The binder covers a mostly helical surface of LexA, the SOS-response transcriptional repressor from Plesiocystis pacifica. Arginines and acidic side chains dominate this surface, with a small nonpolar patch among them.

Target sequence: MNAMDQLKQCRPLTARQARVLELIQVMTTERGYPPTRRELRDRLGLKSTTSVQEYLKALQAKGRIQLDAKVGRGIRIMGLLYLEK

The starting design is an antibody Fv: VH: DVQLQESGPSLVKPSQTLSLTCSVTGDSIKIGYLSWIRKFPGNRLEYMGYVFPSGYAYYNPSLKSRISITRDTSKNQYYLDLNSVTTEDTATYYCANSSFSYWGQGTLVTVSA VL: DIVLTQSPATLSVTPGNSVSLSCRASQSVGRYLHWYQQKSHESPRLLIKFANTLVSGIPSRFSGSGSGTDFTLSINSVETEDFGMYFCQQSHRDPFTFGGGTKLEIK

Modelled complex:
């Protein structure tokens, strides 16, 4: 049992938010480090990093990630219970 | 280890829908998202799109109006539907995991009257 | 779409000699460039990931270099099993794209 099982259950993601979280997880796993907002913008086909930031803020508000605004690769996925099999 | 295998018809008539299945066996957690790629005569490779286990898909804009990529997680199967095919869709079709470290063996689909 | 241009289209080599294959991107892809080998009637086989990382199980005579827009796959002392097609592929931006390939053939 990991520490994240003890965290409060978070509100459900919208379908679009779930896609963004899943993409962050796959990109981080394959690369060994999280994507930048610009890399996410490009992968998601979004026109601006502002749209990416809105997704990231929503994911943080729902407890799925932590953001460090001072670091370019500052996305941290919260716990293994949100890693899909 | 994980294994991928494509299956479906080898011959499709113009204007019909090409439908293929990718079956996943073994350690399916290593898939990430499932991609479809095709190789045309003359060795040109085209990335077609992908689908997450959640059901979210991305489609190459060149195919967006004709392509659907789906999955059935209970069967560990992923599906490709390509509508309104022409002879230009003749290719070998592959499925692969997100890092492209695992590929199916490929299946040749010929579009001919 | 990011265009990947591979050169030469065909490279003839005597086994034992070394070769370099080029891949040039139409815009920077950082390190997100990968190399594949494909022999007749086989699926592509990943050789090098992230420009210069050799995949487990691939012989050490294969190596990759470059970043941004210019990338090279090198094969030291080509063996007869190395003949076939070689493709580069970028994973920086959807849609992923592949180069047109270089055919490595016996001289």
């Amino acid at each position: 049992m990991n520490a994240m099982d003890q965290l409060k259950q978070c509100r459900p993601l919208t379908a679009r938010q779930a896609r963004v979280l899943e993409l962050i997880q796959v990109m981080t796993t394959e690369r060994g480090y999280p994507p930048t907002r610009r890399e996410l913008r490009d992968r998601l086909g979004l026109k601006s990093t502002t749209s990416v930031q809105e997704y990231l803020k929503a994911l943080q508000a729902k407890g799925r990630i932590q953001l460090d605004a001072k670091v370019g690769r500052g996305i941290r996925i919260m716990g293994l219970l949100y890693l899909e099999k | 280890d994980v294994q991928l295998q494509e299956s479906g018809p080898s011959l499709v008539k113009p204007s019909q829908t090409l439908s293929l299945t990718c079956s996943v066996t073994g350690d399916s957690i290593k898939i990430g998202y499932l991609s479809w790629i095709r190789k045309f005569p003359g060795n040109r490779l085209e990335y077609m799109g992908y689908v997450f286990p959640s059901g979210y898909a991305y489609y190459n804009p060149s195919l967006k109006s004709r392509i659907s990529i789906t999955r059935d997680t209970s069967k560990n199967q992923y599906y490709l539907d390509l509508n309104s095919v022409t002879t230009e869709d003749t290719a070998t079709y592959y499925c692969a995991n997100s890092s492209f470290s695992y590929w199916g063996q490929g299946t040749l689909v010929t579009v001919s009257a | 779409d990011i265009v990947l241009t591979q050169s030469p289209a065909t490279l003839s080599v005597t086994p034992g000699n070394s070769v370099s294959l080029s891949c040039r991107a139409s815009q920077s892809v950082g390190r997100y460039l990968h190399w594949y080998q494909q022999k007749s009637h086989e699926s592509p086989r990943l050789l090098i990931k992230f420009a210069n990382t050799l995949v487990s199980g691939i012989p050490s005579r294969f190596s990759g270099s470059g970043s941004g827009t210019d990338f090279t796959l090198s094969i030291n002392s080509v063996e007869t099993e190395d003949f076939g097609m070689y493709f580069c592929q970028q994973s920086h931006r959807d849609p992923f794209t592949f180069g047109g390939g270089t055919k490595l053939e016996i001289k």

Binder residues always carry VH or VL and are numbered sequentially along each chain, while residues without a prefix belong to LexA. All structures and binding changes here are computed, and none is measured. Each candidate is made from the best design so far and compared with it.

## Candidate 1

Does VH Ile29→Val/VL Phe96→Tyr strengthen binding? VH Ile29 has no steady target contact, and VL Phe96 rests against Arg43.

Prediction: No, binding gets weaker, and the starting design stays. VH Val29 makes no steady contact either, while VL Tyr96 keeps the packing and adds a hydrogen bond to Arg43. These contacts do not explain the loss.

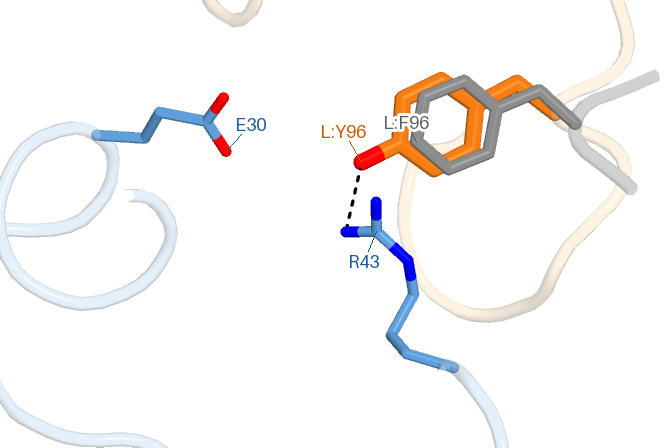
VL Phe96→Tyr beside Glu30 and Arg43, with the old side chain gray, the new one orange and target residues blue. Throughout, dashed lines are the polar contacts of just the one model drawn; a bond that most other predictions lack is treated as absent in the text.

## Candidate 2

Could you say whether VL Tyr32→Ile/VL Asp94→Glu is favourable? VL Tyr32 packs against Arg31 and Glu39 and hydrogen-bonds to Tyr33 and Glu39. VL Asp94 lies against Arg43 in a salt bridge.

Prediction: No, it is unfavourable and is dropped. VL Glu94 bridges both Arg19 and Arg43, but VL Ile32 only grazes Arg31. Losing the tyrosine's ring and hydroxyl probably outweighs the extra salt bridge.

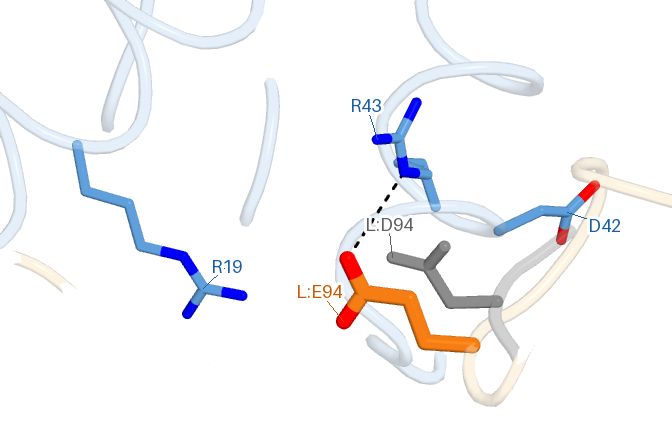
VL Asp94→Glu with Arg19, Asp42 and Arg43.

## Candidate 3

What impact does VH Ile29→Leu/VH Phe52→His have on binding strength? VH Ile29 has no steady contact, whereas VH Phe52 lies across Arg19, Glu22 and Leu23.

Prediction: Binding strength falls sharply, so neither change is kept. No reliable binding pose emerges. A smaller, polar ring may cover Leu23 and the neighbouring side-chain carbons poorly.

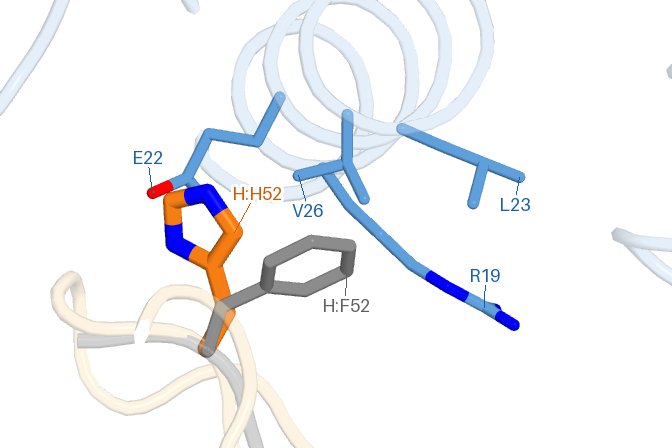
VH Phe52→His overlaid on the earlier pose, with Arg19, Glu22, Leu23 and Val26.

## Candidate 4

Does VH Tyr33→Gly/VH Tyr56→Lys/VL Tyr32→Phe tighten binding? VH Tyr33 touches Val26 and hydrogen-bonds to Arg43, VH Tyr56 covers Ala15 and Arg19, and VL Tyr32 engages Arg31, Tyr33 and Glu39.

Prediction: No, binding gets much weaker, and the candidate is discarded. Its placement on LexA is uncertain. Any change could contribute: glycine uncovers Val26, lysine brings positive charge toward Arg19, and phenylalanine lacks the hydrogen-bonding hydroxyl.

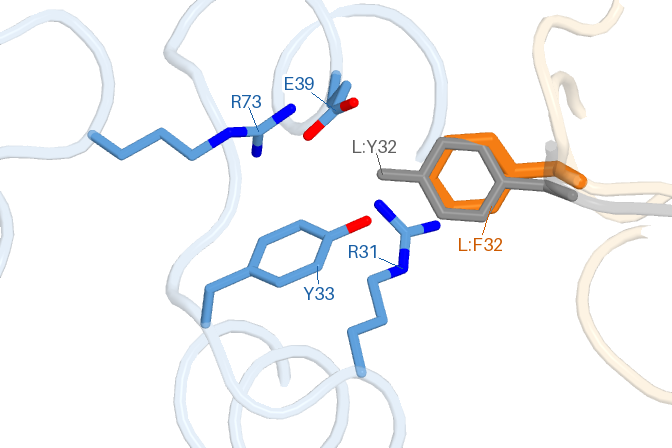
VL Tyr32→Phe overlaid on the earlier pose, with Arg31, Tyr33, Glu39 and Arg73.

## Candidate 5

Is VH Tyr50→Ile/VH Pro53→Glu a favourable change? VH Tyr50 lightly brushes Arg19, Leu23 and Arg43, and VH Pro53 just reaches Glu22.

Prediction: No, it is strongly unfavourable, and the starting design remains. No convincing complex forms. The old contacts are too slight to explain this, though the new glutamate may repel Glu22, or the tyrosine may support neighbouring binder residues.

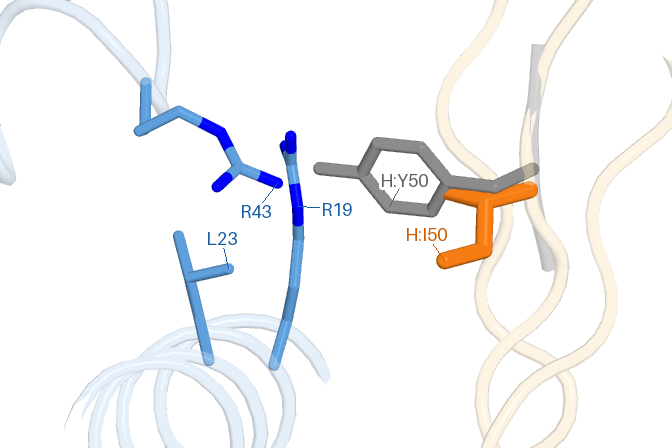
VH Tyr50→Ile overlaid on the earlier pose, with Arg19, Leu23 and Arg43.

## Candidate 6

How does VH Pro53→Leu/VH Tyr56→Ile/VL Arg31→Tyr affect binding strength? VH Pro53 grazes Glu22, VH Tyr56 covers Ala15 and Arg19, and VL Arg31 grazes Tyr33.

Prediction: Binding strength increases, making this the best design so far. VH Ile56 sits against Ala18 and Arg19, while the other new residues make no steady contact. A compact nonpolar side chain may fit this helix well, although no change is tested alone.

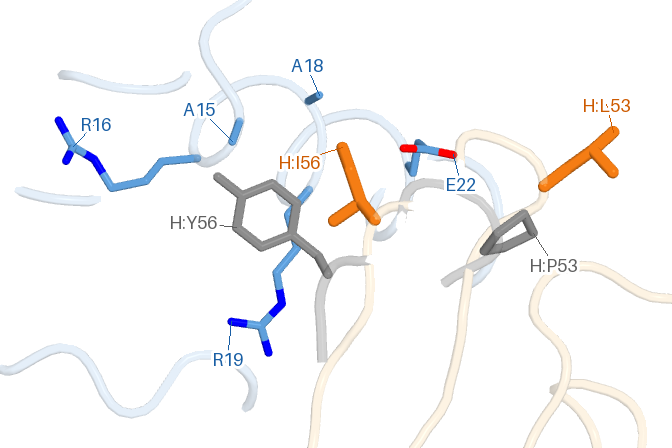
VH Tyr56→Ile/VH Pro53→Leu with Ala15, Arg16, Ala18, Arg19 and Glu22.

## Candidate 7

Does VH Phe100→Leu/VL Arg93→Trp strengthen binding? VH Phe100 has no steady contact. VL Arg93, initially salt-bridged to Asp42, now hydrogen-bonds to its backbone.

Prediction: Yes, it strengthens binding, and both changes carry forward. VL Trp93 packs against Asp42, and VL His92 gains a hydrogen bond to Asp42 and contact with Glu39. The broad ring may help settle this loop onto LexA. VH Leu100 makes no steady contact but could act indirectly.

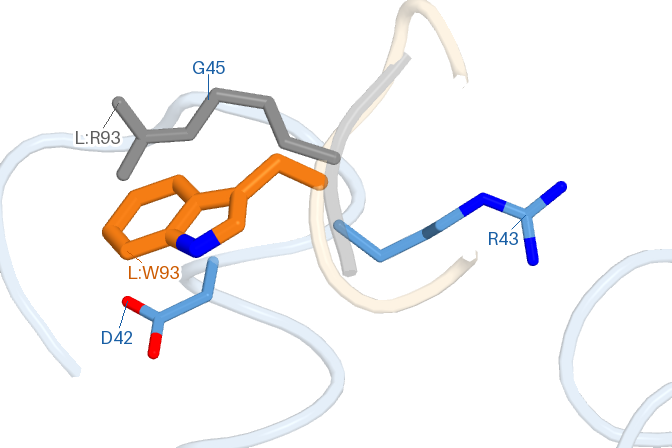
VL Arg93→Trp with Asp42, Arg43 and Gly45.

## Candidate 8

Could you say whether VH Ile56→Ser/VH Ser101→Ala helps binding? VH Ile56 rests on Ala18 and Arg19, and VH Ser101 has no steady contact.

Prediction: No, it is very unfavourable, and candidate 7 stays. The pose becomes unreliable. Small, polar serine probably cannot supply the nonpolar cover that isoleucine or tyrosine gives this helix.

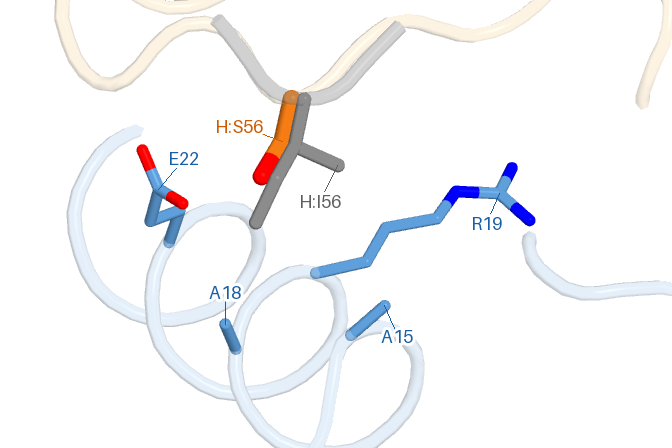
VH Ile56→Ser overlaid on the earlier pose, with Ala15, Ala18, Arg19 and Glu22.

## Candidate 9

What is the impact of VH Ser98→Glu/VL Ser91→Ile? VH Ser98 hydrogen-bonds to Glu30, and VL Ser91 makes glancing contact with Arg31 and Arg43.

Prediction: Binding strength decreases greatly, and both changes are dropped. No dependable pose is found. Glutamate likely sets a negative charge against Glu30 in place of a hydrogen-bond donor, and isoleucine may add crowding.

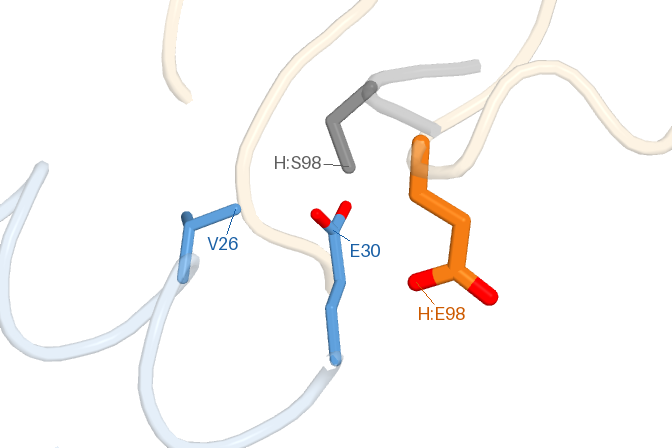
VH Ser98→Glu overlaid on the earlier pose, with Val26 and Glu30.

## Candidate 10

Does VH Tyr50→Ser/VL Phe96→Val make binding stronger? VH Tyr50 now hydrogen-bonds to Arg19, and VL Phe96 leans on Arg43.

Prediction: No, binding gets far weaker, so the pair is set aside. The binder finds no clear placement. Shrinking both rings may leave gaps beside the two arginines, and serine is probably too short to keep the hydrogen bond.

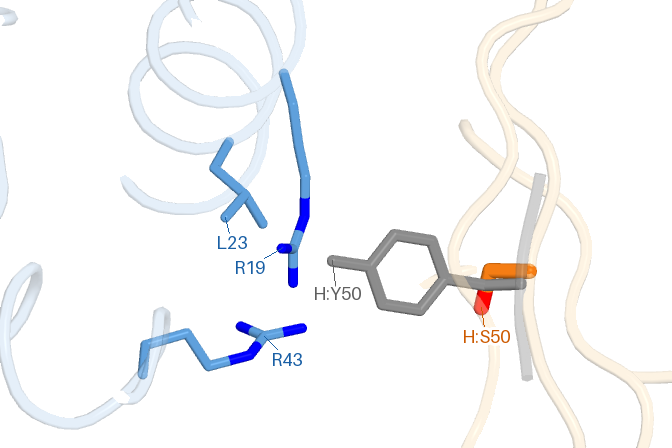
VH Tyr50→Ser overlaid on the earlier pose, with Arg19, Leu23 and Arg43.

## Candidate 11

Would VH Ser99→Asp/VL Phe96→Gly be favourable? VH Ser99 touches Glu30 and hydrogen-bonds to it through the backbone, while VL Phe96 contacts Arg43.

Prediction: No, it is highly unfavourable and is not kept. The arrangement of the complex is uncertain. Aspartate could repel Glu30, and glycine leaves no side chain to meet Arg43.

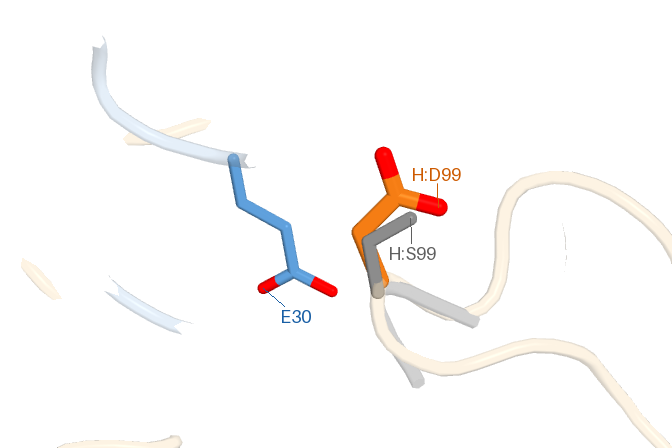
VH Ser99→Asp overlaid on the earlier pose, with Glu30.

## Candidate 12

How does binding respond to VH Tyr50→Leu/VH Phe52→Tyr/VH Ser54→His? VH Tyr50 hydrogen-bonds to Arg19, VH Phe52 spans Arg19, Glu22, Leu23 and Val26, and VH Ser54 hydrogen-bonds to Glu22.

Prediction: Binding strength drops steeply, and candidate 7 remains. No trustworthy pose results. Leucine cannot keep the hydrogen bond to Arg19, while the added hydroxyl and bulkier histidine may crowd the helix.

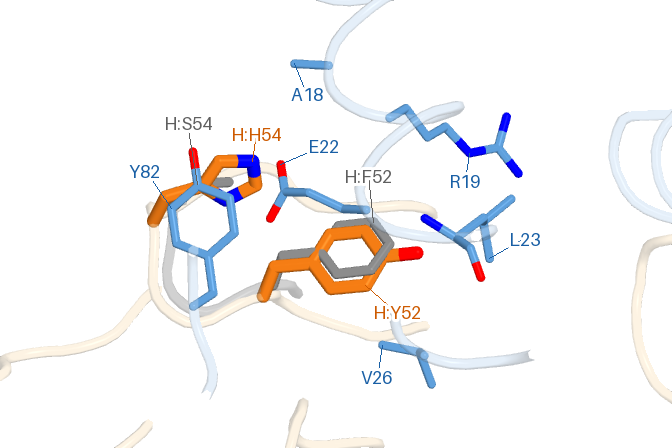
VH Phe52→Tyr/VH Ser54→His overlaid on the earlier pose, with Arg19, Glu22, Leu23 and Val26.

## Candidate 13

Does VL Ser91→Thr/VL Phe96→Leu strengthen binding? VL Ser91 skims Arg31 and Arg43, and VL Phe96 packs against Arg43.

Prediction: No, binding stays about the same, and the changes are not adopted. Both new residues repeat the old contacts. This suggests that Arg43 accepts a sizeable nonpolar neighbour even without an aromatic ring.

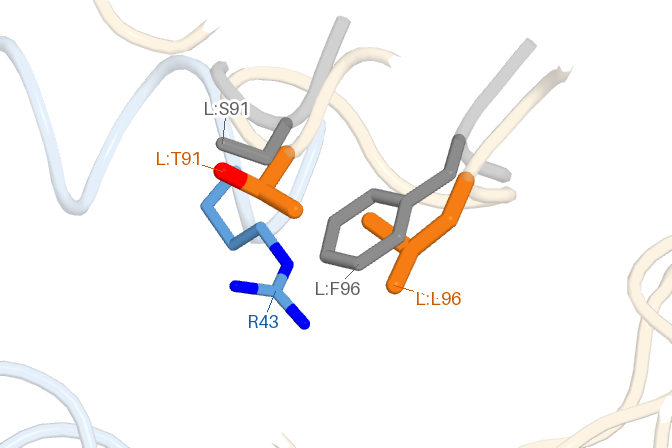
VL Ser91→Thr/VL Phe96→Leu with Arg43.

## Candidate 14

Could you say whether VH Ser54→Asp/VH Tyr58→Asp is favourable? VH Ser54 hydrogen-bonds to Glu22, and VH Tyr58 lies against Arg19.

Prediction: No, it is strongly unfavourable and is discarded. The pose is left in doubt. One aspartate likely repels Glu22, and the other, despite complementing Arg19 in charge, gives up the ring's packing.

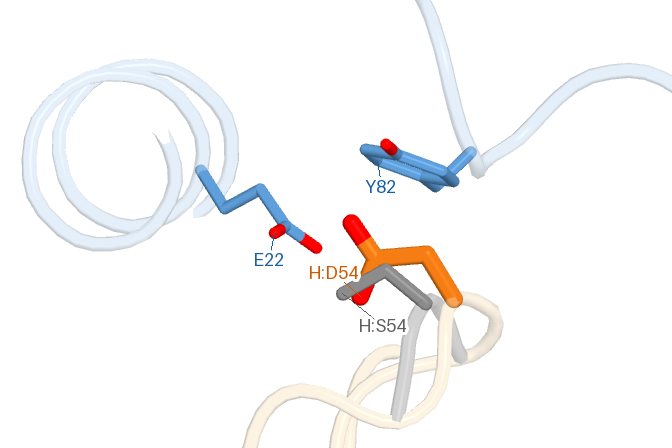
VH Ser54→Asp overlaid on the earlier pose, with Glu22 and Tyr82.

## Candidate 15

What impact does VH Ile29→Val/VH Leu53→Phe have? Neither old residue has a steady target contact.

Prediction: Binding strength is essentially unaffected, so candidate 7 stays. VH Val29 meets Lys85 and VH Phe53 brushes it. This lysine ends the target chain and may be too mobile to offer much grip.

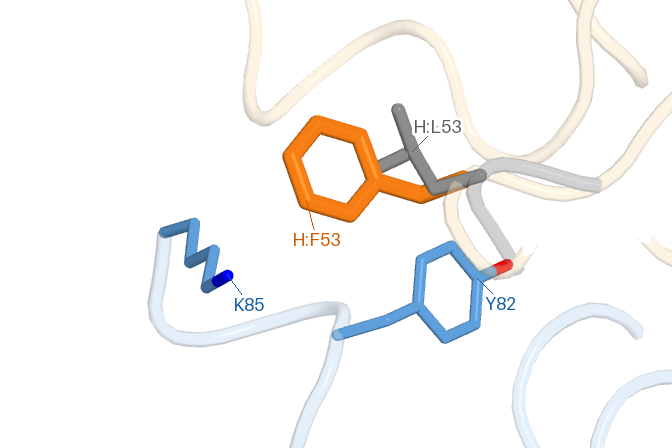
VH Leu53→Phe with Tyr82 and Lys85.

## Candidate 16

Does VH Ser98→Arg/VH Ser99→Ala tighten binding? Both serines hydrogen-bond to Glu30, VH Ser99 through its backbone while also packing against it.

Prediction: No, binding gets much weaker, and the serines stay. No reliable complex emerges. Arginine complements Glu30 in charge but may be too long for this close approach, and alanine removes a further hydroxyl.

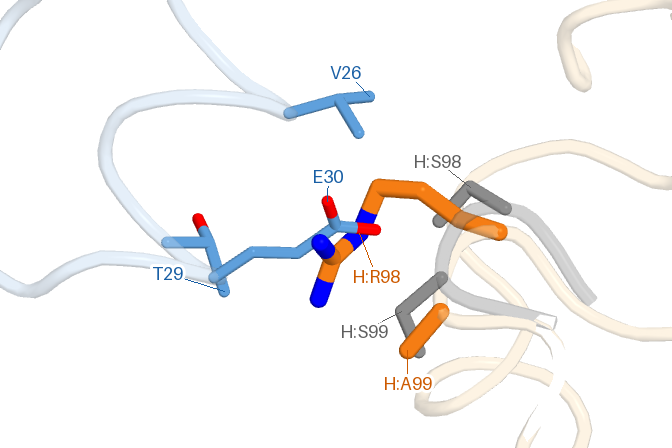
VH Ser98→Arg/VH Ser99→Ala overlaid on the earlier pose, with Val26, Thr29 and Glu30.

## Candidate 17

Is VH Tyr33→Phe/VL Tyr31→Arg favourable for binding? VH Tyr33 touches Val26 and hydrogen-bonds to Arg43, while VL Tyr31 has no steady contact.

Prediction: Yes, it is favourable and becomes the best design so far. VH Phe33 keeps the Val26 contact without the hydrogen bond. The restored VL Arg31 hydrogen-bonds to LexA's Tyr33, and VL Tyr32 regains its own bond to that residue. These gains, a better nonpolar match at Val26, or both may explain the result.

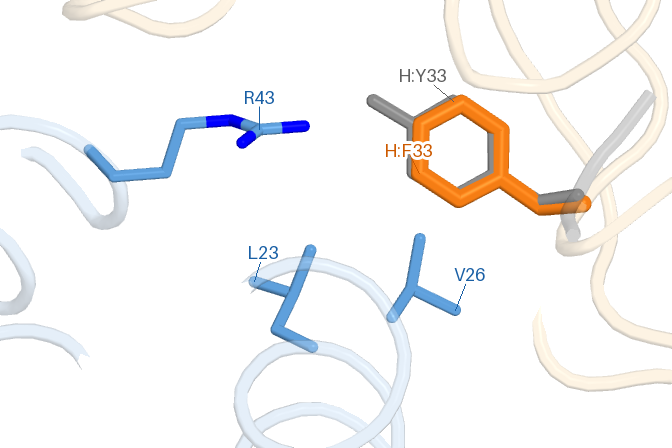
VH Tyr33→Phe with Leu23, Val26 and Arg43.

## The resulting design

Candidate 17 is the best overall, predicted to bind far more strongly than the start, with a confidently modelled interface. Its net changes are VH Tyr33→Phe/VH Pro53→Leu/VH Tyr56→Ile/VH Phe100→Leu/VL Arg93→Trp.

Final sequence: VH: DVQLQESGPSLVKPSQTLSLTCSVTGDSIKIGFLSWIRKFPGNRLEYMGYVFLSGIAYYNPSLKSRISITRDTSKNQYYLDLNSVTTEDTATYYCANSSLSYWGQGTLVTVSA VL: DIVLTQSPATLSVTPGNSVSLSCRASQSVGRYLHWYQQKSHESPRLLIKFANTLVSGIPSRFSGSGSGTDFTLSINSVETEDFGMYFCQQSHWDPFTFGGGTKLEIK

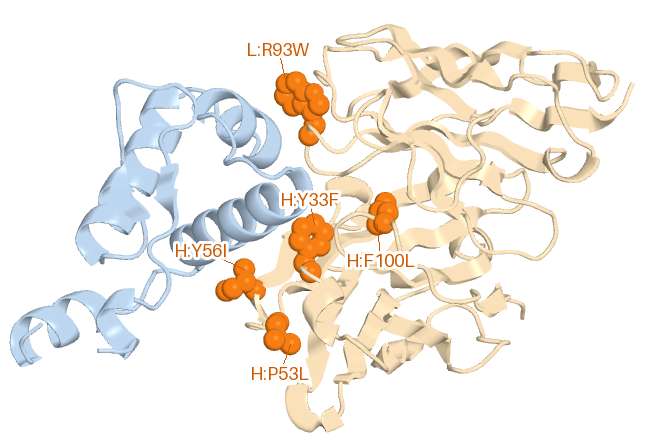
The final complex, with LexA pale blue, the binder pale orange and side chains that differ from the start as orange spheres.

## What this target wants

Because the changes come in groups, preferences at single positions are inferences. Along the helix from Ala15 to Val26, the predictions favor nonpolar cover from VH Phe33, VH Phe52 and VH Ile56, with VH Tyr50 hydrogen-bonding to Arg19 and VH Tyr58 packed against it. They favor small, neutral hydrogen-bond donors at the glutamates: VH Ser54 for Glu22, and VH Ser98 and VH Ser99 for Glu30.

On the light-chain side, they favor VL Tyr32 among Arg31, Tyr33 and Glu39, supported by VL Arg31 at Tyr33 and VL Phe50 at Arg31. VL His92 and VL Trp93 cover Asp42, acidic VL Asp94 pairs with Arg19 and Arg43, and phenylalanine or leucine at VL 96 packs against Arg43.

The predictions argue against acidic or bulky replacements for the serines facing Glu22 and Glu30, more polar rings at VH 52, losing the tyrosines at VH 50 and VL 32, and cutting the packing residues down to very small side chains. An extra hydrogen bond or salt bridge does not by itself ensure stronger predicted binding.